Student: The target is a UPF0033 domain-containing protein from Betaproteobacteria, or possibly one domain of it.

Target sequence: MSENPIEVELDAIGQKCPMPLLSTKKALRNIEKGQILKIIATDKNAVKDLKAFCEYTDHEFIDDRSENETFIIRILKG

The starting design, an 81-residue minibinder: GDDDDEEEKLALFLQLMRRFLSQVREFADENGLPLSKDAFRAFFSPAYEKFEPFLGKNPTREAVEDFARKEQRLFIALVLD

Folding the sequences together gives this model.
């Protein structure tokens, strides 16, 4: 059986605007519709940037959480 | 310095957008993404035209940075793909 991972992880720790968004766009190109991209970021603007990005695209912002100045963001590939 | 200086805020906006376009070009080249000179031109002129009246409202430096960030998000979402 062929099994694609449900989630693919992107490490954006230490990246500053606009790099988390650029990296996310590249990562989304390389996964399939229905997969989830999990972004790990430290830029305080990453959550708002990625929410706005999803509003302009077919991708769906799922959720975010923060822990110790790290943000974990999930986007559904549309 | 005077943080409300309109000239300094215009320079800040132009610097942020110039750095952004340089970063995007570098990223596109490294990743084989097509990026035309016309796409840059078509994006930048409207962004600047929107910025001029916003600057006339005497925004804070943080608001100028937020404005530039919003334009950068639009470019990445709509132009690179």
């Amino acid at each position: 059986m062929s099994e694609n991972p449900i989630e693919v992880e992107l490490d954006a720790i230490g990246q500053k605007c606009p790099m988390p968004l650029l990296s996310t766009k590249k990562a989304l190109r390389n996964i399939e519709k229905g997969q989830i991209l999990k972004i790990i970021a430290t830029d305080k603007n990453a959550v708002k940037d990625l929410k706005a990005f999803c509003e302009y695209t077919d991708h769906e912002f799922i959720d975010d959480r923060s822990e110790n100045e790290t943000f974990i963001i999930r986007i559904l590939k549309g | 310095g005077d943080d409300d200086d309109e000239e300094e805020k215009l320079a800040l906006f132009l610097q942020l957008m110039r750095r952004f376009l340089s970063q995007v070009r570098e990223f596109a080249d490294e990743n084989g993404l097509p990026l035309s000179k016309d796409a840059f031109r078509a994006f930048f002129s409207p962004a600047y035209e929107k910025f001029e009246p916003f600057l006339g409202k005497n925004p804070t430096r943080e608001a100028v940075e937020d404005f530039a960030r919003k334009e950068q998000r639009l470019f990445i979402a709509l132009v690179l793909d």

What site does it cover?

Tutor: A largely helical surface, where the target's P18, L21, L22, F53 and Y56 lie among charged residues such as K25, K26, R29 and D49. The binder meets it mainly with helices 1 and 3. All structures and binding changes here are computed, not measured.

Student: What is the verdict on the binder substitution I76Y: tighter, looser or the same?

Tutor: Looser, as predicted. I76, in helix 3, nestles against the target's L21, L22 and F53, and its backbone hydrogen-bonds to K25. With tyrosine, no reliable complex emerges, perhaps because the ring is too bulky for this hydrophobic spot.

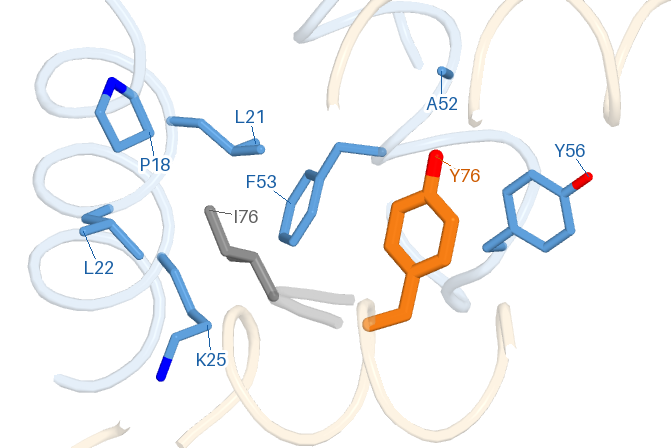
I76Y near the target's L21, L22, K25 and F53, with the old side chain gray, the new one orange and target residues blue. In every panel, a dashed line is a polar contact in that particular model; the text goes by what most predictions agree on, which may be fewer bonds.

Student: Is complex formation favoured or disfavoured by L78K?

Tutor: Neither; predicted formation is about the same. L78, in helix 3, only grazes the target's K25 and Y56. Lysine rests against Y56 without evident benefit, so the parent sequence stays.

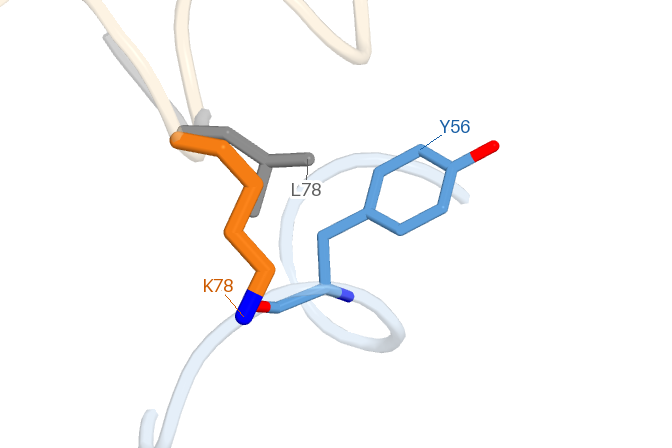
L78K beside the target's Y56.

Student: Does Q23R with A77P improve recognition of the target?

Tutor: No, predicted recognition worsens. Q23, in helix 1, touches the target's P18. A77, in helix 3, sits against F53 and Y56, with a backbone hydrogen bond to K25. This candidate has no dependable placement. Proline may distort the helix, but either substitution could be responsible.

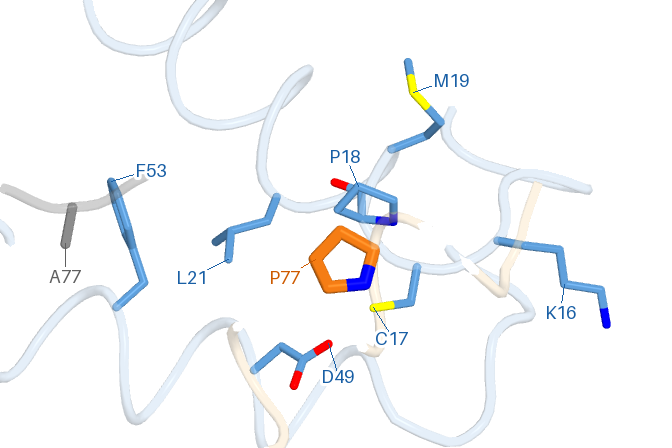
A77P, overlaid on the parent's pose, with the target's C17, P18, L21 and F53.

Student: Is binding lost with A77S and L80E?

Tutor: Yes, predicted binding declines, and the complex is uncertain. Serine puts a hydroxyl where alanine meets the target's aromatic rings, while glutamate replaces a loop leucine that skims L22 and K25. The added polarity may be unwelcome, though the two effects cannot be separated.

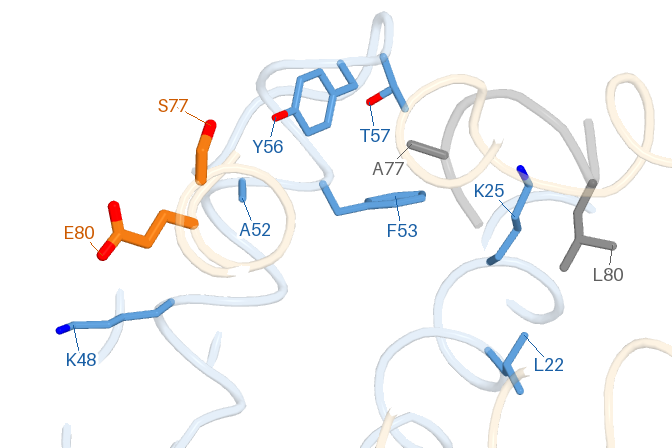
A77S and L80E, overlaid on the parent's pose, with the target's L22, K25, F53 and Y56.

Student: How is binding affected by K37R with R73A?

Tutor: Very positively, in the prediction, and this becomes the parent sequence. Position 37, in helix 2, has no lasting target contact with either residue. R73, in helix 3, lies against the target's L21, D49 and A52, forming a salt bridge with D49. Alanine keeps only the A52 contact, but the binder's R69 now takes over the bridge and hydrogen-bonds to the target's N45. Shrinking residue 73 plausibly makes room for R69, although neither substitution appears alone.

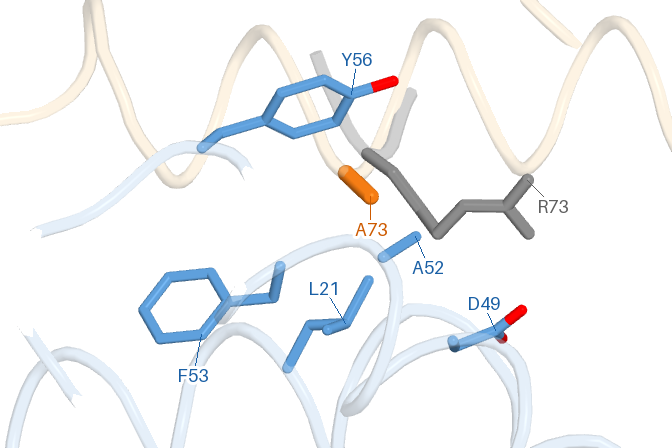
R73A near the target's L21, D49 and A52.

Student: Tighter, looser or the same with R69Y and L74F?

Tutor: Much looser, by prediction. Both are in helix 3. Tyrosine still touches the target's C17 and N45, but loses the hydrogen bond to N45 and the salt bridge to D49. Phenylalanine leans on Y56 just as leucine does. The missing polar contacts are the likelier cause.

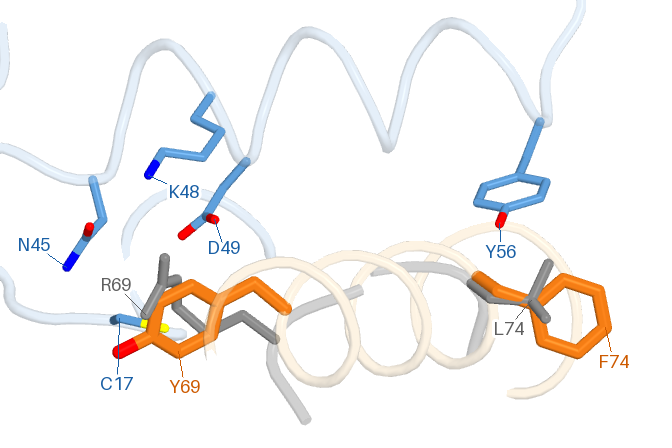
R69Y and L74F with the target's C17, N45, D49 and Y56.

Student: Do R69H and A77V favour or disfavour the complex?

Tutor: They are predicted to disfavour it strongly, leaving no trustworthy pose. Histidine is shorter than arginine and mostly uncharged, a poor partner for the target's D49. Branched valine may crowd F53 and Y56. Either could account for the drop.

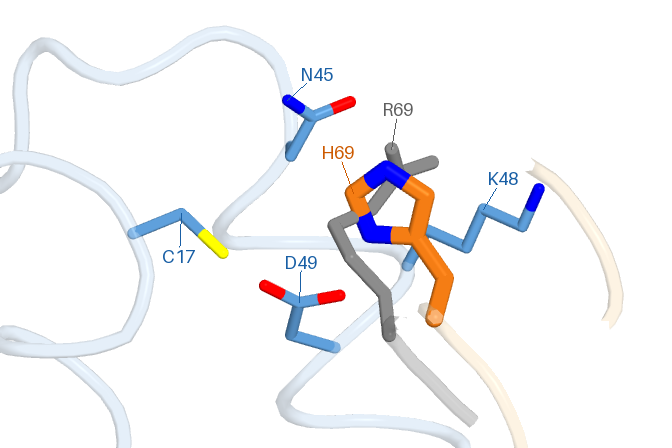
R69H with the target's C17, N45, K48 and D49.

Student: Does L33R improve recognition?

Tutor: No, predicted recognition is far worse. The binder's L33, in a loop, just brushes the target's R29. Placing another positive charge there may cause repulsion, but without a reliable complex that remains an inference.

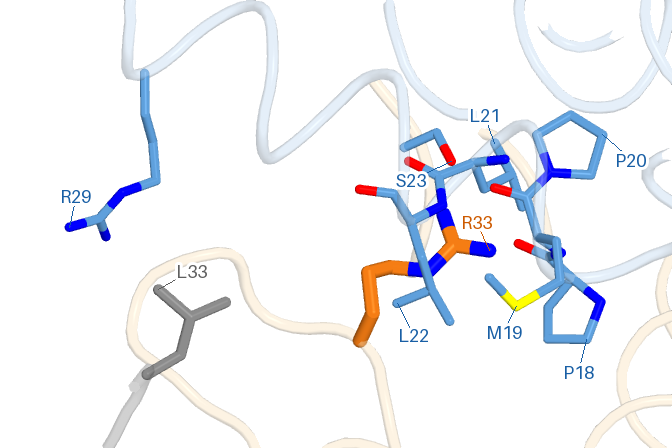
L33R, overlaid on the parent's pose, with the target's L22, S23 and R29.

Student: Is binding lost with R69K?

Tutor: Yes, predicted binding falls sharply, and the binder's placement becomes unclear. Lysine keeps the charge, so charge alone seems insufficient. Arginine's longer reach and broad guanidinium group probably let it engage the target's N45 and D49 together, despite the positive K48 nearby.

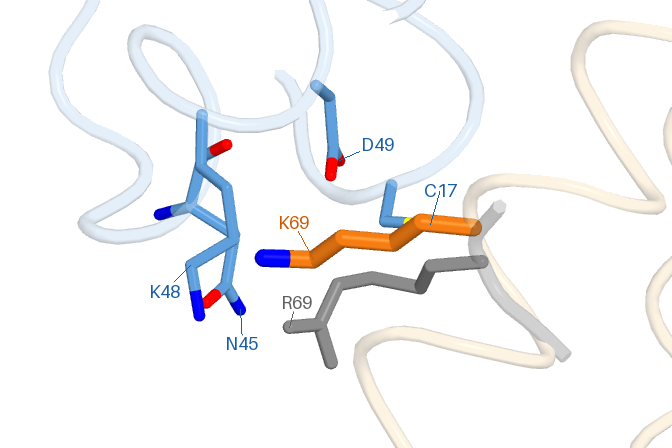
R69K, overlaid on the parent's pose, with the target's C17, N45, K48 and D49.

Student: How does R69A with L80Q affect binding?

Tutor: Very negatively, according to the model. Alanine hardly reaches the target's D49, and the bonds to D49 and N45 disappear. Residue 80 loses the backbone hydrogen bond it makes to K25 in the parent sequence. The binder's V79 picks up that bond, and its Q23 bonds to the target's C17 backbone, but these apparently cannot compensate. The result fits a need for R69 without isolating it.

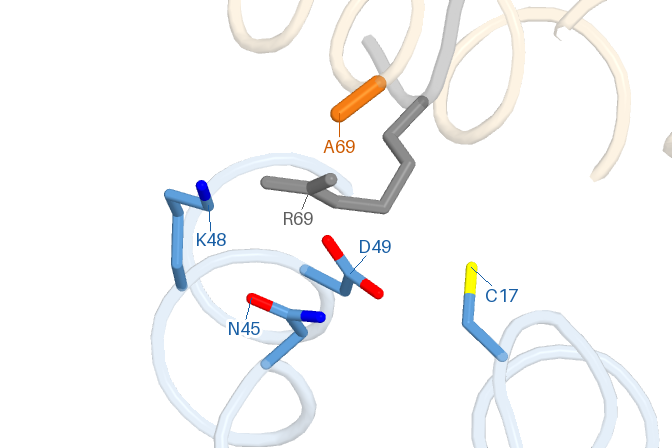
R69A with the target's C17, N45, K48 and D49.

Student: And the verdict on V24F?

Tutor: Far looser, the prediction says, with no convincing complex. V24, in helix 1, fits against the target's L22. Phenylalanine is also hydrophobic, so its greater size is the probable obstacle.

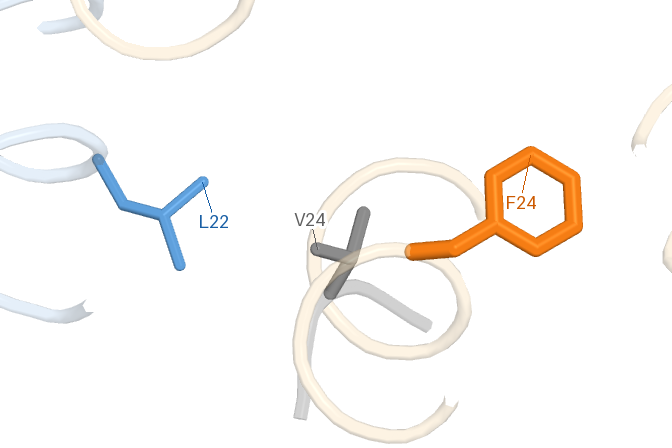
V24F, overlaid on the parent's pose, beside the target's L22.

Student: Is complex formation favoured or disfavoured by L74K?

Tutor: Favoured, in the model, and it joins the parent sequence. Like leucine, lysine lies against the target's Y56, and the neighbouring binder residue A73 gains contact with L21. Lysine's carbon chain can cover a ring while its charged tip stays in water, which may allow slightly closer seating of the helix.

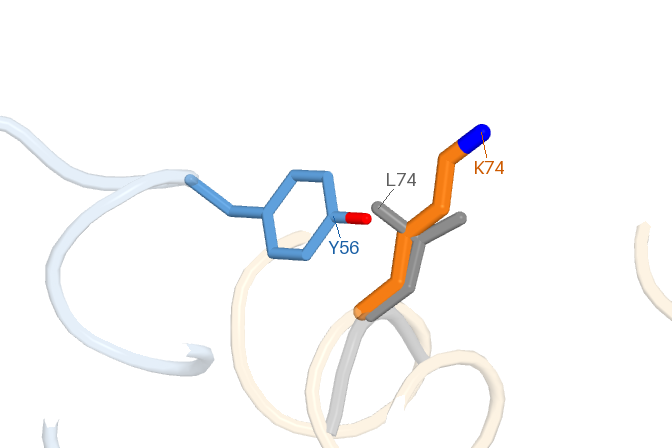
L74K beside the target's Y56.

Student: Does A77M improve recognition?

Tutor: No, predicted recognition worsens greatly. Methionine retains alanine's contacts with the target's K25, F53 and Y56, and also reaches T57. However, the binder's A73 loses L21 and F53, and its I76 loses F53. The longer side chain seems to prop helix 3 away from the hydrophobic patch.

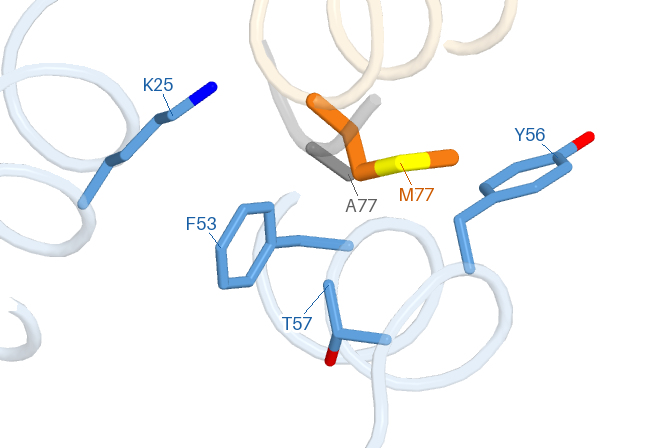
A77M with the target's K25, F53, Y56 and T57.

Student: Is binding lost with N31L and L33Q?

Tutor: Yes, it is expected to decline. N31, in helix 1, hydrogen-bonds to the target's K26, whereas leucine can only rest against it. Glutamine at 33 gains a hydrogen bond to R29. The trade appears unfavourable, though neither substitution can be blamed individually.

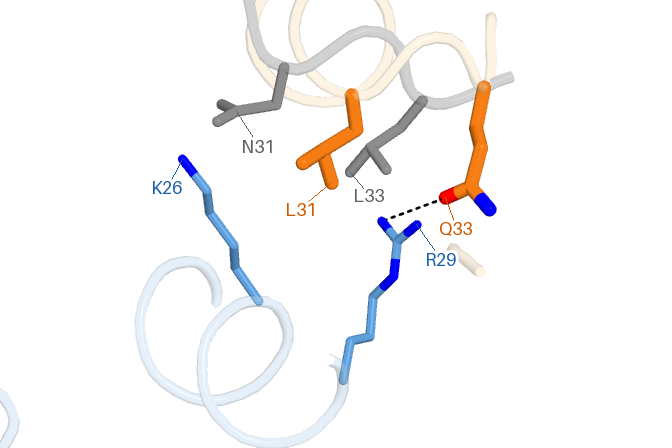
N31L and L33Q with the target's K26 and R29.

Student: How is binding affected by V24G with D81E?

Tutor: Negatively, as modelled. Glycine gives up most of valine's contact with the target's L22 and may destabilise helix 1. At the binder's tail, D81's backbone hydrogen bond to R29 is lost, and glutamate only skirts K25 and R29. The binder's L33 settles onto R29, apparently too little to offset these losses.

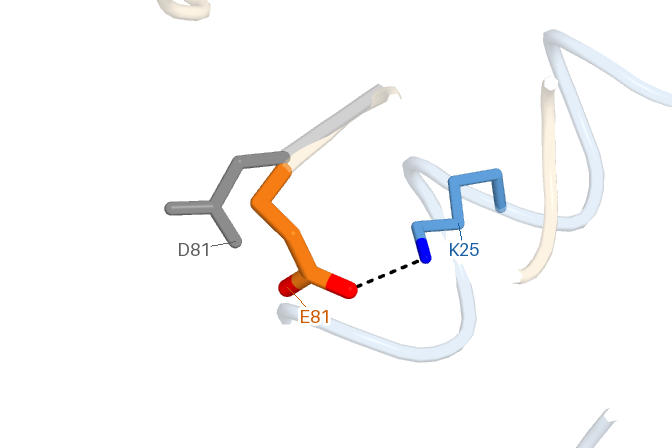
D81E near the target's K25.

Student: Tighter, looser or the same with L33M?

Tutor: Tighter, by prediction, so the parent sequence takes it on. Where leucine makes only glancing contact with the target's R29, methionine lies against it. A flexible, uncharged side chain can plausibly follow arginine's carbon stem without repelling its tip.

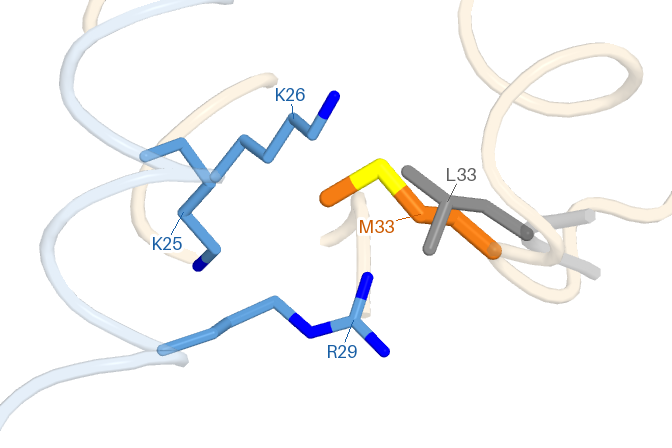
L33M with the target's K25, K26 and R29.

Student: Which design is best overall?

Tutor: The one carrying L33M, K37R, R73A and L74K. It is predicted to bind far better than the start, with a confidently modelled interface.

Final sequence: GDDDDEEEKLALFLQLMRRFLSQVREFADENGMPLSRDAFRAFFSPAYEKFEPFLGKNPTREAVEDFARKEQAKFIALVLD

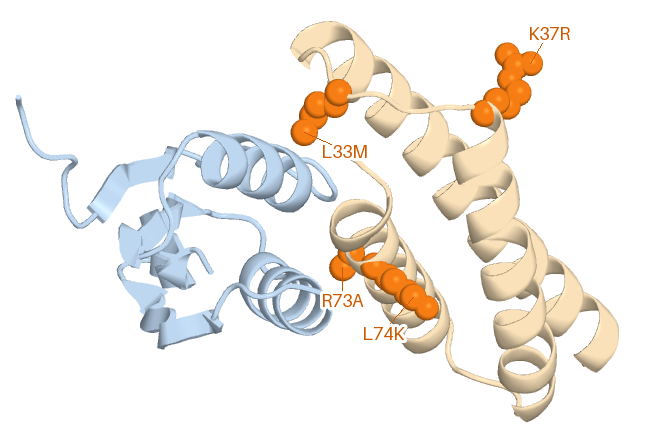
The final complex, with the target pale blue, the binder pale orange and side chains that differ from the start as orange spheres.

Student: What does this target want from a binder?

Tutor: The predictions favour a close-fitting helix 3, with alanine at 73 and 77 and isoleucine at 76 over the target's L21, A52, F53 and Y56. They favour arginine at 69 for N45 and D49, with the binder's D66 pairing with K48 nearby. Lysine at 74 suits Y56, while 78 accepts leucine or lysine. Along helix 1, the binder's F20, Q23, V24 and F27 cover the target's P18, M19 and L22, and N31 supplies a hydrogen bond to K26. Methionine at 33 suits R29, and the binder's backbone at 76, 77 and 80 bonds to K25.

They argue against bulky residues at 24, 76 and 77, arginine at 33, and replacing R69, even with lysine. An extra contact is a poor bargain when neighbouring residues lose theirs.